User: A phenylalanine near the C-terminus lies among the hydrophobic and charged side chains of a mostly helical site on a phage tail assembly protein from Moraxellaceae. How does this nanobody meet it?

Target: MSNQNQNTANPTHLVAEQLNTHTMIVLKFPIKNGLGETVSELKMRRAKVGDLRTVGQMKNEMEQELALFACLTGLVPEDLDLLDTADYKQIQDTFRKFSE

Starting nanobody: QVQLVESGGGLVQPGGSLRLSCAASGFGDGLFGRNAMGWFRQAPGQGLEAVAAINSSGTTTYYADSVKGRFTISRDNSKNTLYLQMNSLRAEDTAVYYCAALFSLLGGTDFYPIYWGQGTLVTVSS

Structure prediction before any mutation:
């Protein structure tokens, strides 16, 4: 009797795991990192106040922002210089959403 | 270790002026000049409001619409000091004023406080 299935081993209705500590960013223009690997997407974690304080010691606002985004994405700062400006904007927009 | 200490608050009549100072210490040698700085205020029973901000070099400033034309933010990096000159004060300017060191994004007015002062009370009253 198919209507009377007491076995609830159907996982399609499971509540999705809540909590994602990072955001995926798909690059429009992939880059090659310092190891020669092609990078087509970034995982960007959420910022903590401590991250902001650490980068606040950099020379100026530009260096502070670059250091922060390197820290949050796992790229080295030199690799951030390789990003298309549209992809850099995606990182900025993602950071802005962390404050919402 | 980083400390921000506001001074210059007090009681003033409407139409009067005050100058707030924020003395910074614990930033290490020369580090005060590397951060954007800002003034925030909180009136009784209200949320925190950004009043003004200034970039690290002092060349770019931002003001809330409610204070534009009346308040002037400035900094002296050689003295590790941030200032707020408040002119034409109104009763609605009554608040505790806080100094903050900021992280800021380029290309916008996004300011993220990273260090706070303890505040100084400004009362505008007859």
């Amino acid at each position: 009797m198919s209507n009377q299935n007491q076995n609830t081993a159907n996982p399609t209705h499971l509540v999705a795991e809540q909590l994602n500590t990072h955001t995926m960013i798909v690059l429009k223009f992939p880059i090659k990192n310092g190891l020669g690997e092609t990078v087509s997407e970034l995982k960007m974690r959420r910022a903590k106040v401590g991250d902001l304080r650490t980068v606040g010691q950099m020379k100026n606002e530009m260096e502070q922002e670059l250091a922060l985004f390197a820290c949050l994405t796992g790229l080295v700062p030199e690799d951030l210089d390789l990003l298309d400006t549209a992809d850099y904007k995606q990182i900025q927009d993602t950071f802005r959403k962390f404050s919402e | 270790q980083v400390q921000l200490v506001e001074s210059g608050g007090g009681l003033v009549q409407p139409g009067g002026s005050l100058r707030l100072s924020c003395a910074a210490s614990g930033f290490g040698d020369g580090l005060f000049g590397r951060n954007a700085m800002g003034w925030f205020r909180q009136a009784p029973g209200q949320g925190l409001e950004a009043v003004a901000a200034i970039n690290s070099s002092g060349t770019t400033t931002y003001y809330a619409d409610s204070v534009k034309g009346r308040f002037t933010i400035s900094r002296d990096n050689s003295k590790n000091t941030l200032y707020l000159q408040m002119n034409s004060l109104r009763a609605e300017d009554t608040a505790v004023y806080y100094c903050a060191a900021l992280f800021s994004l380029l290309g916008g007015t996004d300011f993220y406080p990273i260090y706070w002062g303890q505040g100084t009370l400004v009362t505008v009253s007859s």

Model: That residue, the target's Phe95, touches Phe103, Leu105 and Tyr112 in the binder's CDR3. CDR1 lies along the target's Gly56 to Lys59, and CDR2 meets its Glu61. Numbering is sequential along each chain, with no antibody scheme. All structures and outcomes here are computed from predictions of the binding interface, not measured.

User: What does Arg34→Asn do in CDR1?

Model: It is level by the score, so the starting design remains the reference, the design each variant is built on and compared with. Arginine hydrogen-bonds to the backbone of the target's Gln57 and rests against Met58 and Lys59. Asparagine does the same and adds a bond to the Met58 backbone, without evident benefit.

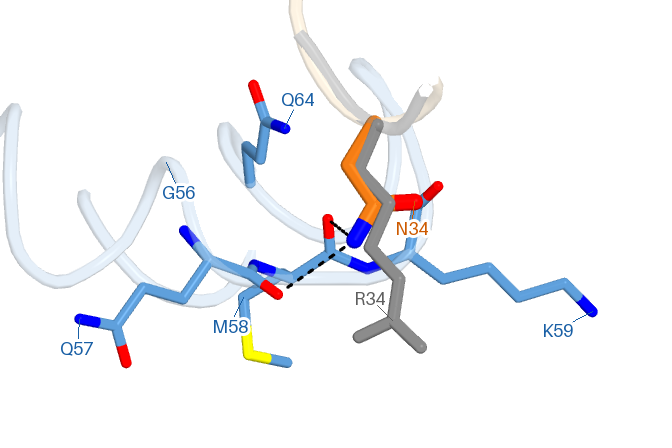
Arg34→Asn, with the old side chain gray, the new one orange and target residues, including Gln57, Met58 and Lys59, blue. Each close-up shows one of several predicted models, with close polar atoms joined by dashes; a bond that most other predictions lack is treated as absent in the text.

User: And Ile114→Tyr in CDR3?

Model: This variant is superior by the score and becomes the reference. Both residues lie against the target's Leu52 and Arg53 and bond to Arg53 through their backbone. Elsewhere, binder Phe103 loses target Val55, and binder Tyr112 loses its hydrogen bond to target Ser99. The contacts don't explain the gain, though a broad ring may cover the leucine and arginine better.

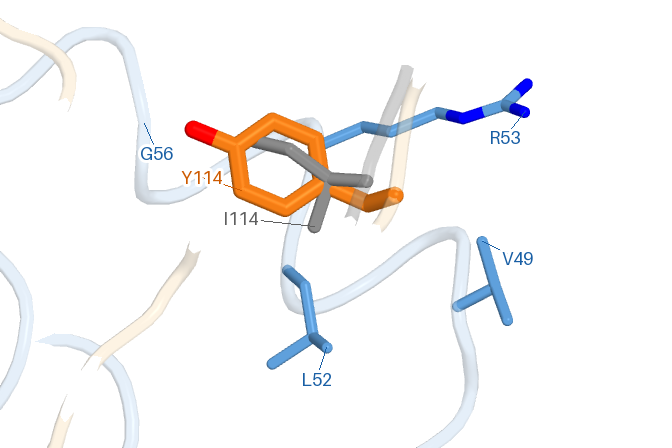
Ile114→Tyr beside the target's Leu52 and Arg53.

User: What about Arg34→Asn on this background?

Model: Again the score is about the same, and Arg34 stays. Asparagine adds packing and a hydrogen bond at the target's Met58, but either polar side chain seems able to serve this stretch of backbone.

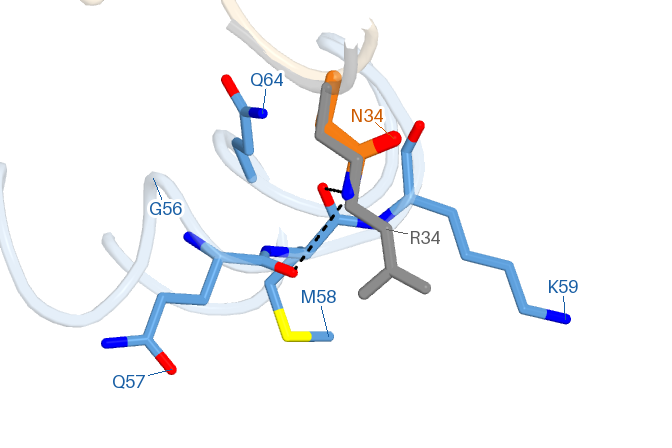
Arg34→Asn with the target's Gln57, Met58, Lys59 and Gln64.

User: How does Phe103→Trp fare?

Model: It is far inferior by the score. In the reference, this CDR3 phenylalanine nestles among the target's Leu52, Gln64, Glu65, Leu68 and Phe95. With tryptophan, the nanobody cannot be placed reliably, which suggests that the pocket has no room for the larger ring.

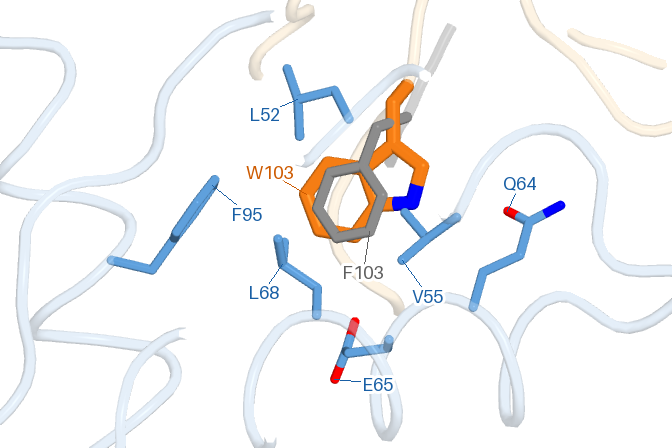
Phe103→Trp amid the target's Leu52, Val55, Leu68 and Phe95.

User: What about Arg34→Tyr + Ser56→Arg + Ser104→Asn, one in each CDR?

Model: By the score, the combination is far inferior. Tyr34 still touches the target's Lys59 but loses the hydrogen bonds to Gln57 and Gln64. Arg56 trades serine's hydrogen bonds to target Glu61 for a salt bridge and a bond to the Lys59 backbone. Position 104 stays peripheral, and binder Leu31 gains contact with target Gln57. The lost bonds may matter, but no single substitution can be blamed.

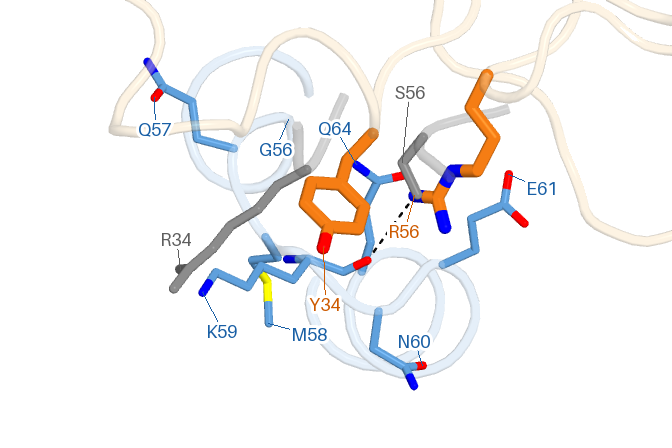
Arg34→Tyr + Ser56→Arg near the target's Gln57, Lys59 and Glu61.

User: And Tyr115→Glu in CDR3?

Model: It is superior by the score and is carried forward. Tyrosine only leans on the target's Arg53, whereas glutamate keeps that contact and adds a salt bridge, so charge pairing is the likely reason. Binder Phe103 also regains target Val55.

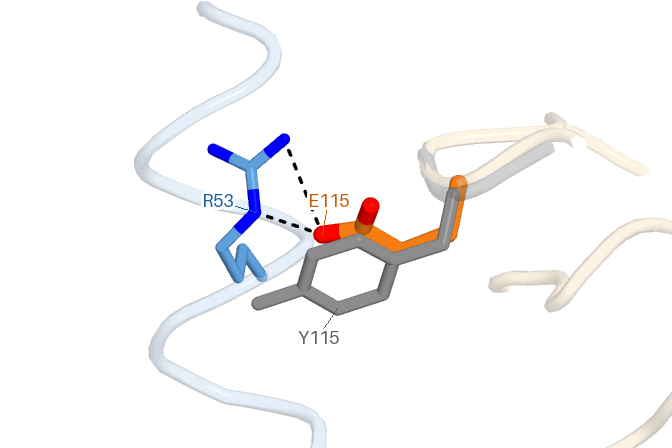
Tyr115→Glu next to the target's Arg53.

User: What happens with Tyr112→Arg?

Model: The variant is far inferior by the score. Tyrosine lies against the target's Phe95 and Ser99. Arginine keeps Phe95, reaches Leu52 and hydrogen-bonds to Ser99, but the nanobody shifts position. A flexible, charged chain may be a poor replacement for a ring on this hydrophobic patch.

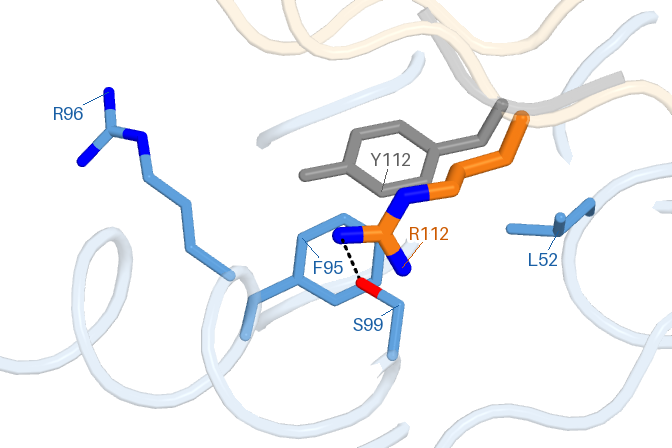
Tyr112→Arg with the target's Leu52, Phe95, Arg96 and Ser99.

User: How about Ser56→Thr + Phe103→Leu + Tyr114→Gly?

Model: This set is far inferior by the score, and no dependable binding arrangement emerges. It alters the serine bonded to target Glu61, shrinks the side chain in the pocket and strips the ring from target Leu52 and Arg53. Lost packing is plausible, but the effects cannot be separated.

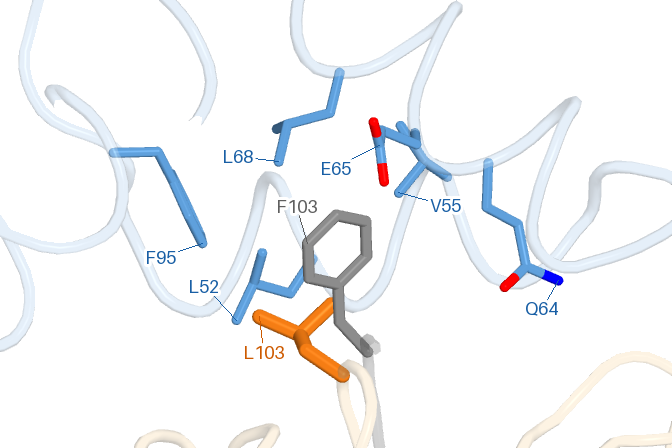
Phe103→Leu, laid onto the earlier design's pose, among the target's Leu52, Leu68 and Phe95.

User: What does Asn55→Arg do in CDR2?

Model: It leaves the score essentially unchanged and is not kept. Asparagine only grazes the target's Glu61, while arginine forms a salt bridge with it. Binder Ser56 gains packing there too, but binder Phe103 loses target Val55. An added charge pair is not automatically a gain.

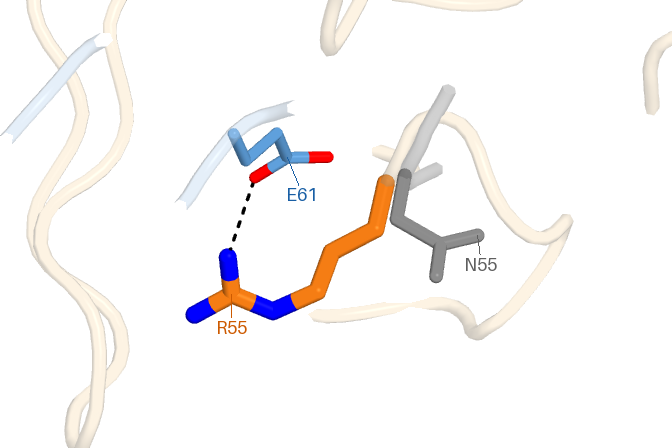
Asn55→Arg beside the target's Glu61.

User: And Gly30→Ser + Arg34→Asn + Leu106→Ser?

Model: Together they are superior by the score, and all three enter the reference. In CDR3, Leu106 lies against the target's Glu61, Met62 and Glu65. Serine gives up that packing and hydrogen-bonds to Glu65 and Gln92 through both side chain and backbone. Asn34 bonds to the backbone of target Met58 instead of Gln57, while Ser30 in CDR1 makes no lasting contact. Binder Asn35 gains a bond to target Gln64, and binder Leu105 reaches target Gln92. A small hydroxyl plausibly suits the polar surroundings of position 106, but no variant isolates it.

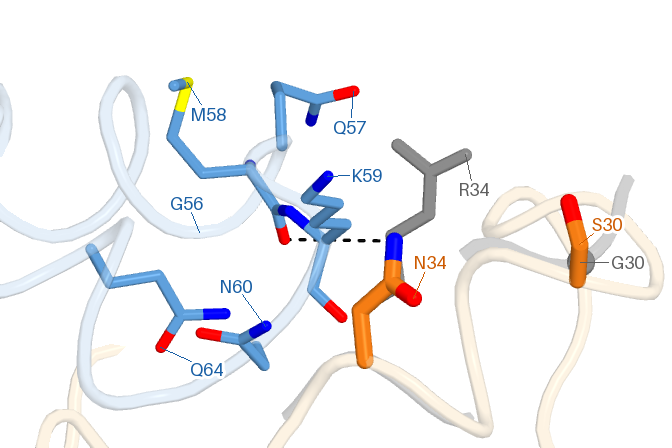
Gly30→Ser + Arg34→Asn with the target's Gln57, Met58, Lys59 and Gln64.

User: What about Gly28→Ser?

Model: The variant is level by the score, so Gly28 remains. Neither residue at this CDR1 position makes sustained contact with the target.

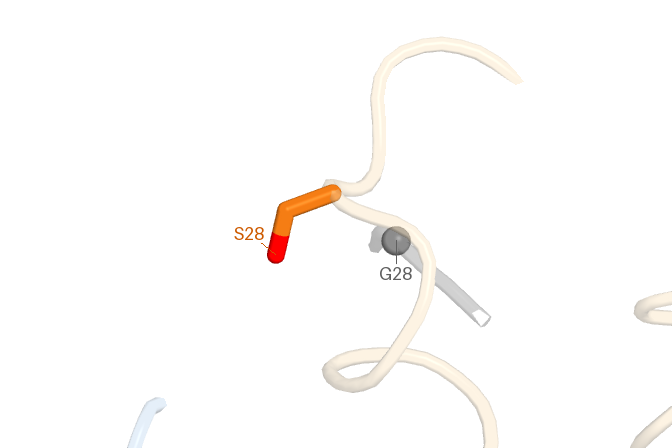
Gly28→Ser, with no target residue near enough to draw.

User: How does Leu31→Ser + Ala36→Ser + Tyr114→Gln fare?

Model: It comes out far inferior by the score. In CDR1, Ser31 loses a faint touch on target Gln57, and Ser36 gains a hydrogen bond to target Glu61. Gln114 touches the target's Leu52 and bonds to its backbone, but lets go of Arg53. That loss is a reasonable suspect, although the other substitutions may contribute.

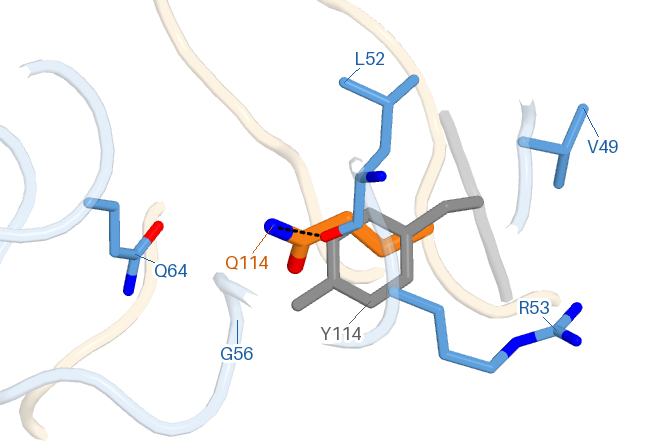
Tyr114→Gln near the target's Val49, Leu52 and Arg53.

User: And Asn34→Val?

Model: Valine is inferior by the score. It retains contact with the target's Lys59 and its own backbone bond to Gln64, but loses both the packing and the hydrogen bond at Met58. Its hydrocarbon side chain has no donor to offer the loop's backbone.

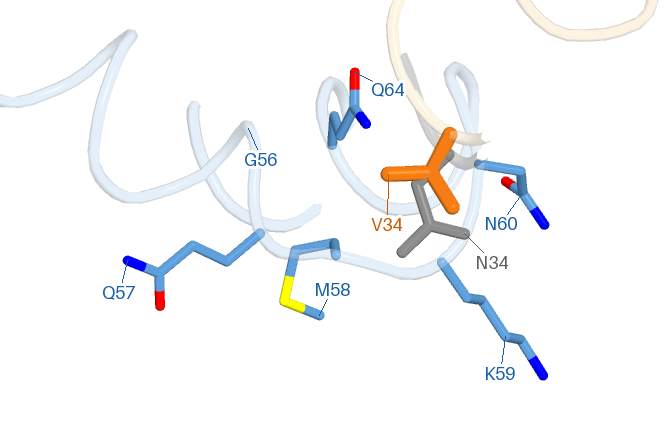
Asn34→Val beside the target's Met58, Lys59 and Gln64.

User: What about Asn34→Trp?

Model: That too is inferior by the score. Tryptophan spreads across the target's Gln57, Met58 and Lys59 and keeps the Gln64 bond, yet makes no hydrogen bond to the loop. Arginine and asparagine both bond to the backbone here, so that interaction appears to matter more than bulk.

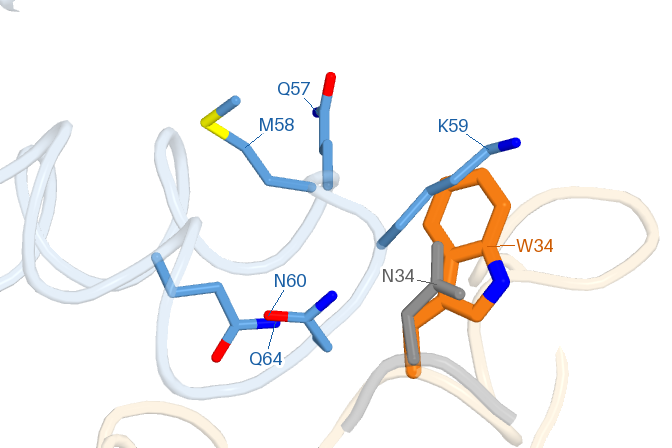
Asn34→Trp with the target's Gln57, Met58 and Lys59.

User: What does Tyr112→Leu do?

Model: By the score, it is inferior. Leucine keeps the target's Phe95 and adds Leu52, but other contacts slip: binder Asn35 loses its bond to target Gln64, and target Gln92 loses the packing of binder Leu105 and the backbone bond from Ser106. As arginine also fares poorly, the ring may help seat the surrounding interface.

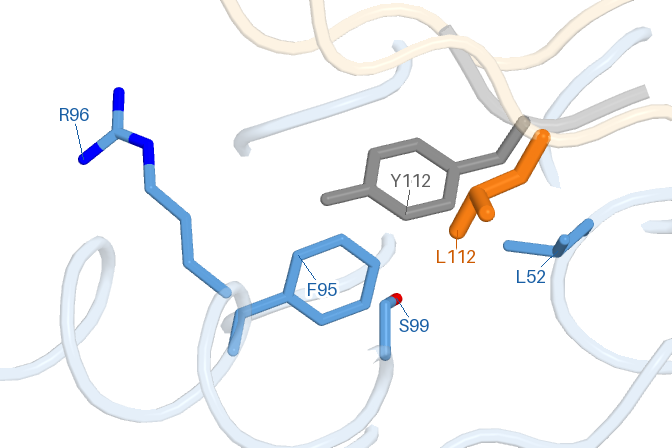
Tyr112→Leu near the target's Leu52, Phe95 and Ser99.

User: And Tyr114→Ile?

Model: Restoring the starting residue is far inferior by the score. Isoleucine keeps the same contacts with the target's Leu52 and Arg53, while binder Asn35 loses its bond to target Gln64. The contacts hardly explain so large a drop, but the swap favors tyrosine in both directions.

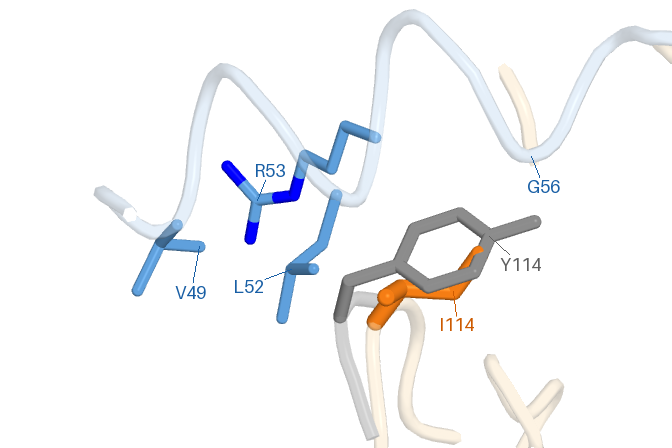
Tyr114→Ile beside the target's Leu52 and Arg53.

User: How about Asn55→Ser + Ser106→Ile + Tyr114→Ile?

Model: This variant is far inferior by the score. Position 55 still just brushes target Glu61. Ile106 replaces serine's side-chain bonds to the target's Glu65 and Gln92 with packing against Glu61, Met62 and Glu65, and Ile114 no longer packs against target Arg53. Other contacts are both gained and lost. Tyr114→Ile alone already costs heavily, so the share of the other two is unclear.

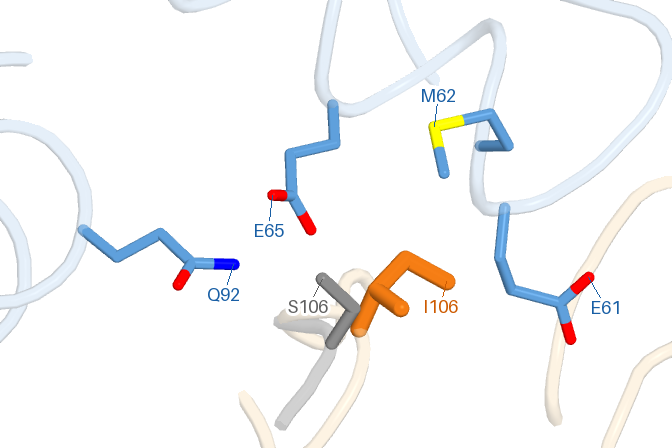
Ser106→Ile among the target's Glu61, Met62, Glu65 and Gln92.

User: What happens with Phe103→Tyr + Ser106→Glu + Tyr112→Lys?

Model: The result is far inferior by the score, with no trustworthy placement of the nanobody. Judging from the reference, it would put a hydroxyl in a largely hydrophobic pocket, a negative charge beside target Glu65 and a positive one against target Phe95. Any of these could be responsible.

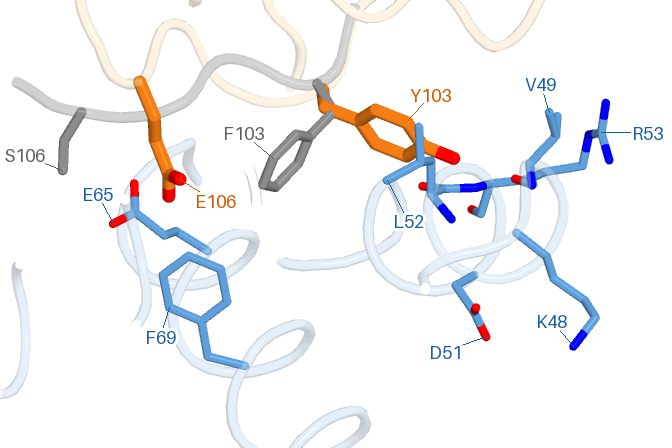
Phe103→Tyr + Ser106→Glu, laid onto the earlier design's pose, with the target's Leu52, Arg53, Glu65 and Phe69.

User: Which design is best overall?

Model: The one carrying Gly30→Ser + Arg34→Asn + Leu106→Ser + Ile114→Tyr + Tyr115→Glu. It is far superior to the start by the score, and its interface is predicted with confidence.

Final nanobody: QVQLVESGGGLVQPGGSLRLSCAASGFGDSLFGNNAMGWFRQAPGQGLEAVAAINSSGTTTYYADSVKGRFTISRDNSKNTLYLQMNSLRAEDTAVYYCAALFSLSGGTDFYPYEWGQGTLVTVSS

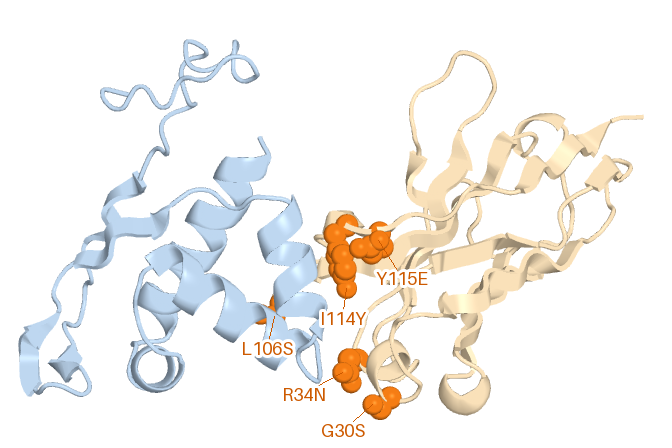
The whole final complex, with the target pale blue, the binder pale orange and side chains that differ from the start as orange spheres.

User: So what does this target want from a binder?

Model: The predictions favor aromatic residues in CDR3: Phe103 in the pocket lined by the target's Leu52, Val55, Leu68 and Phe95, Tyr112 against target Phe95, and Tyr114 over target Leu52 and Arg53. Binder Leu105 extends that packing and Asp110 pairs with target Arg96, though neither is varied.

Around this core they favor polar partners: glutamate at 115 for target Arg53, and asparagine or arginine at 34 for the target backbone at Gln57 or Met58. Serine at 56 bonds to target Glu61, and serine at 106 to target Glu65 and Gln92, though the evidence for both comes only from combined substitutions.

They disfavor tryptophan at 103, arginine or leucine at 112, isoleucine at 114, and side chains at 34 that pack without hydrogen-bonding to the target's backbone.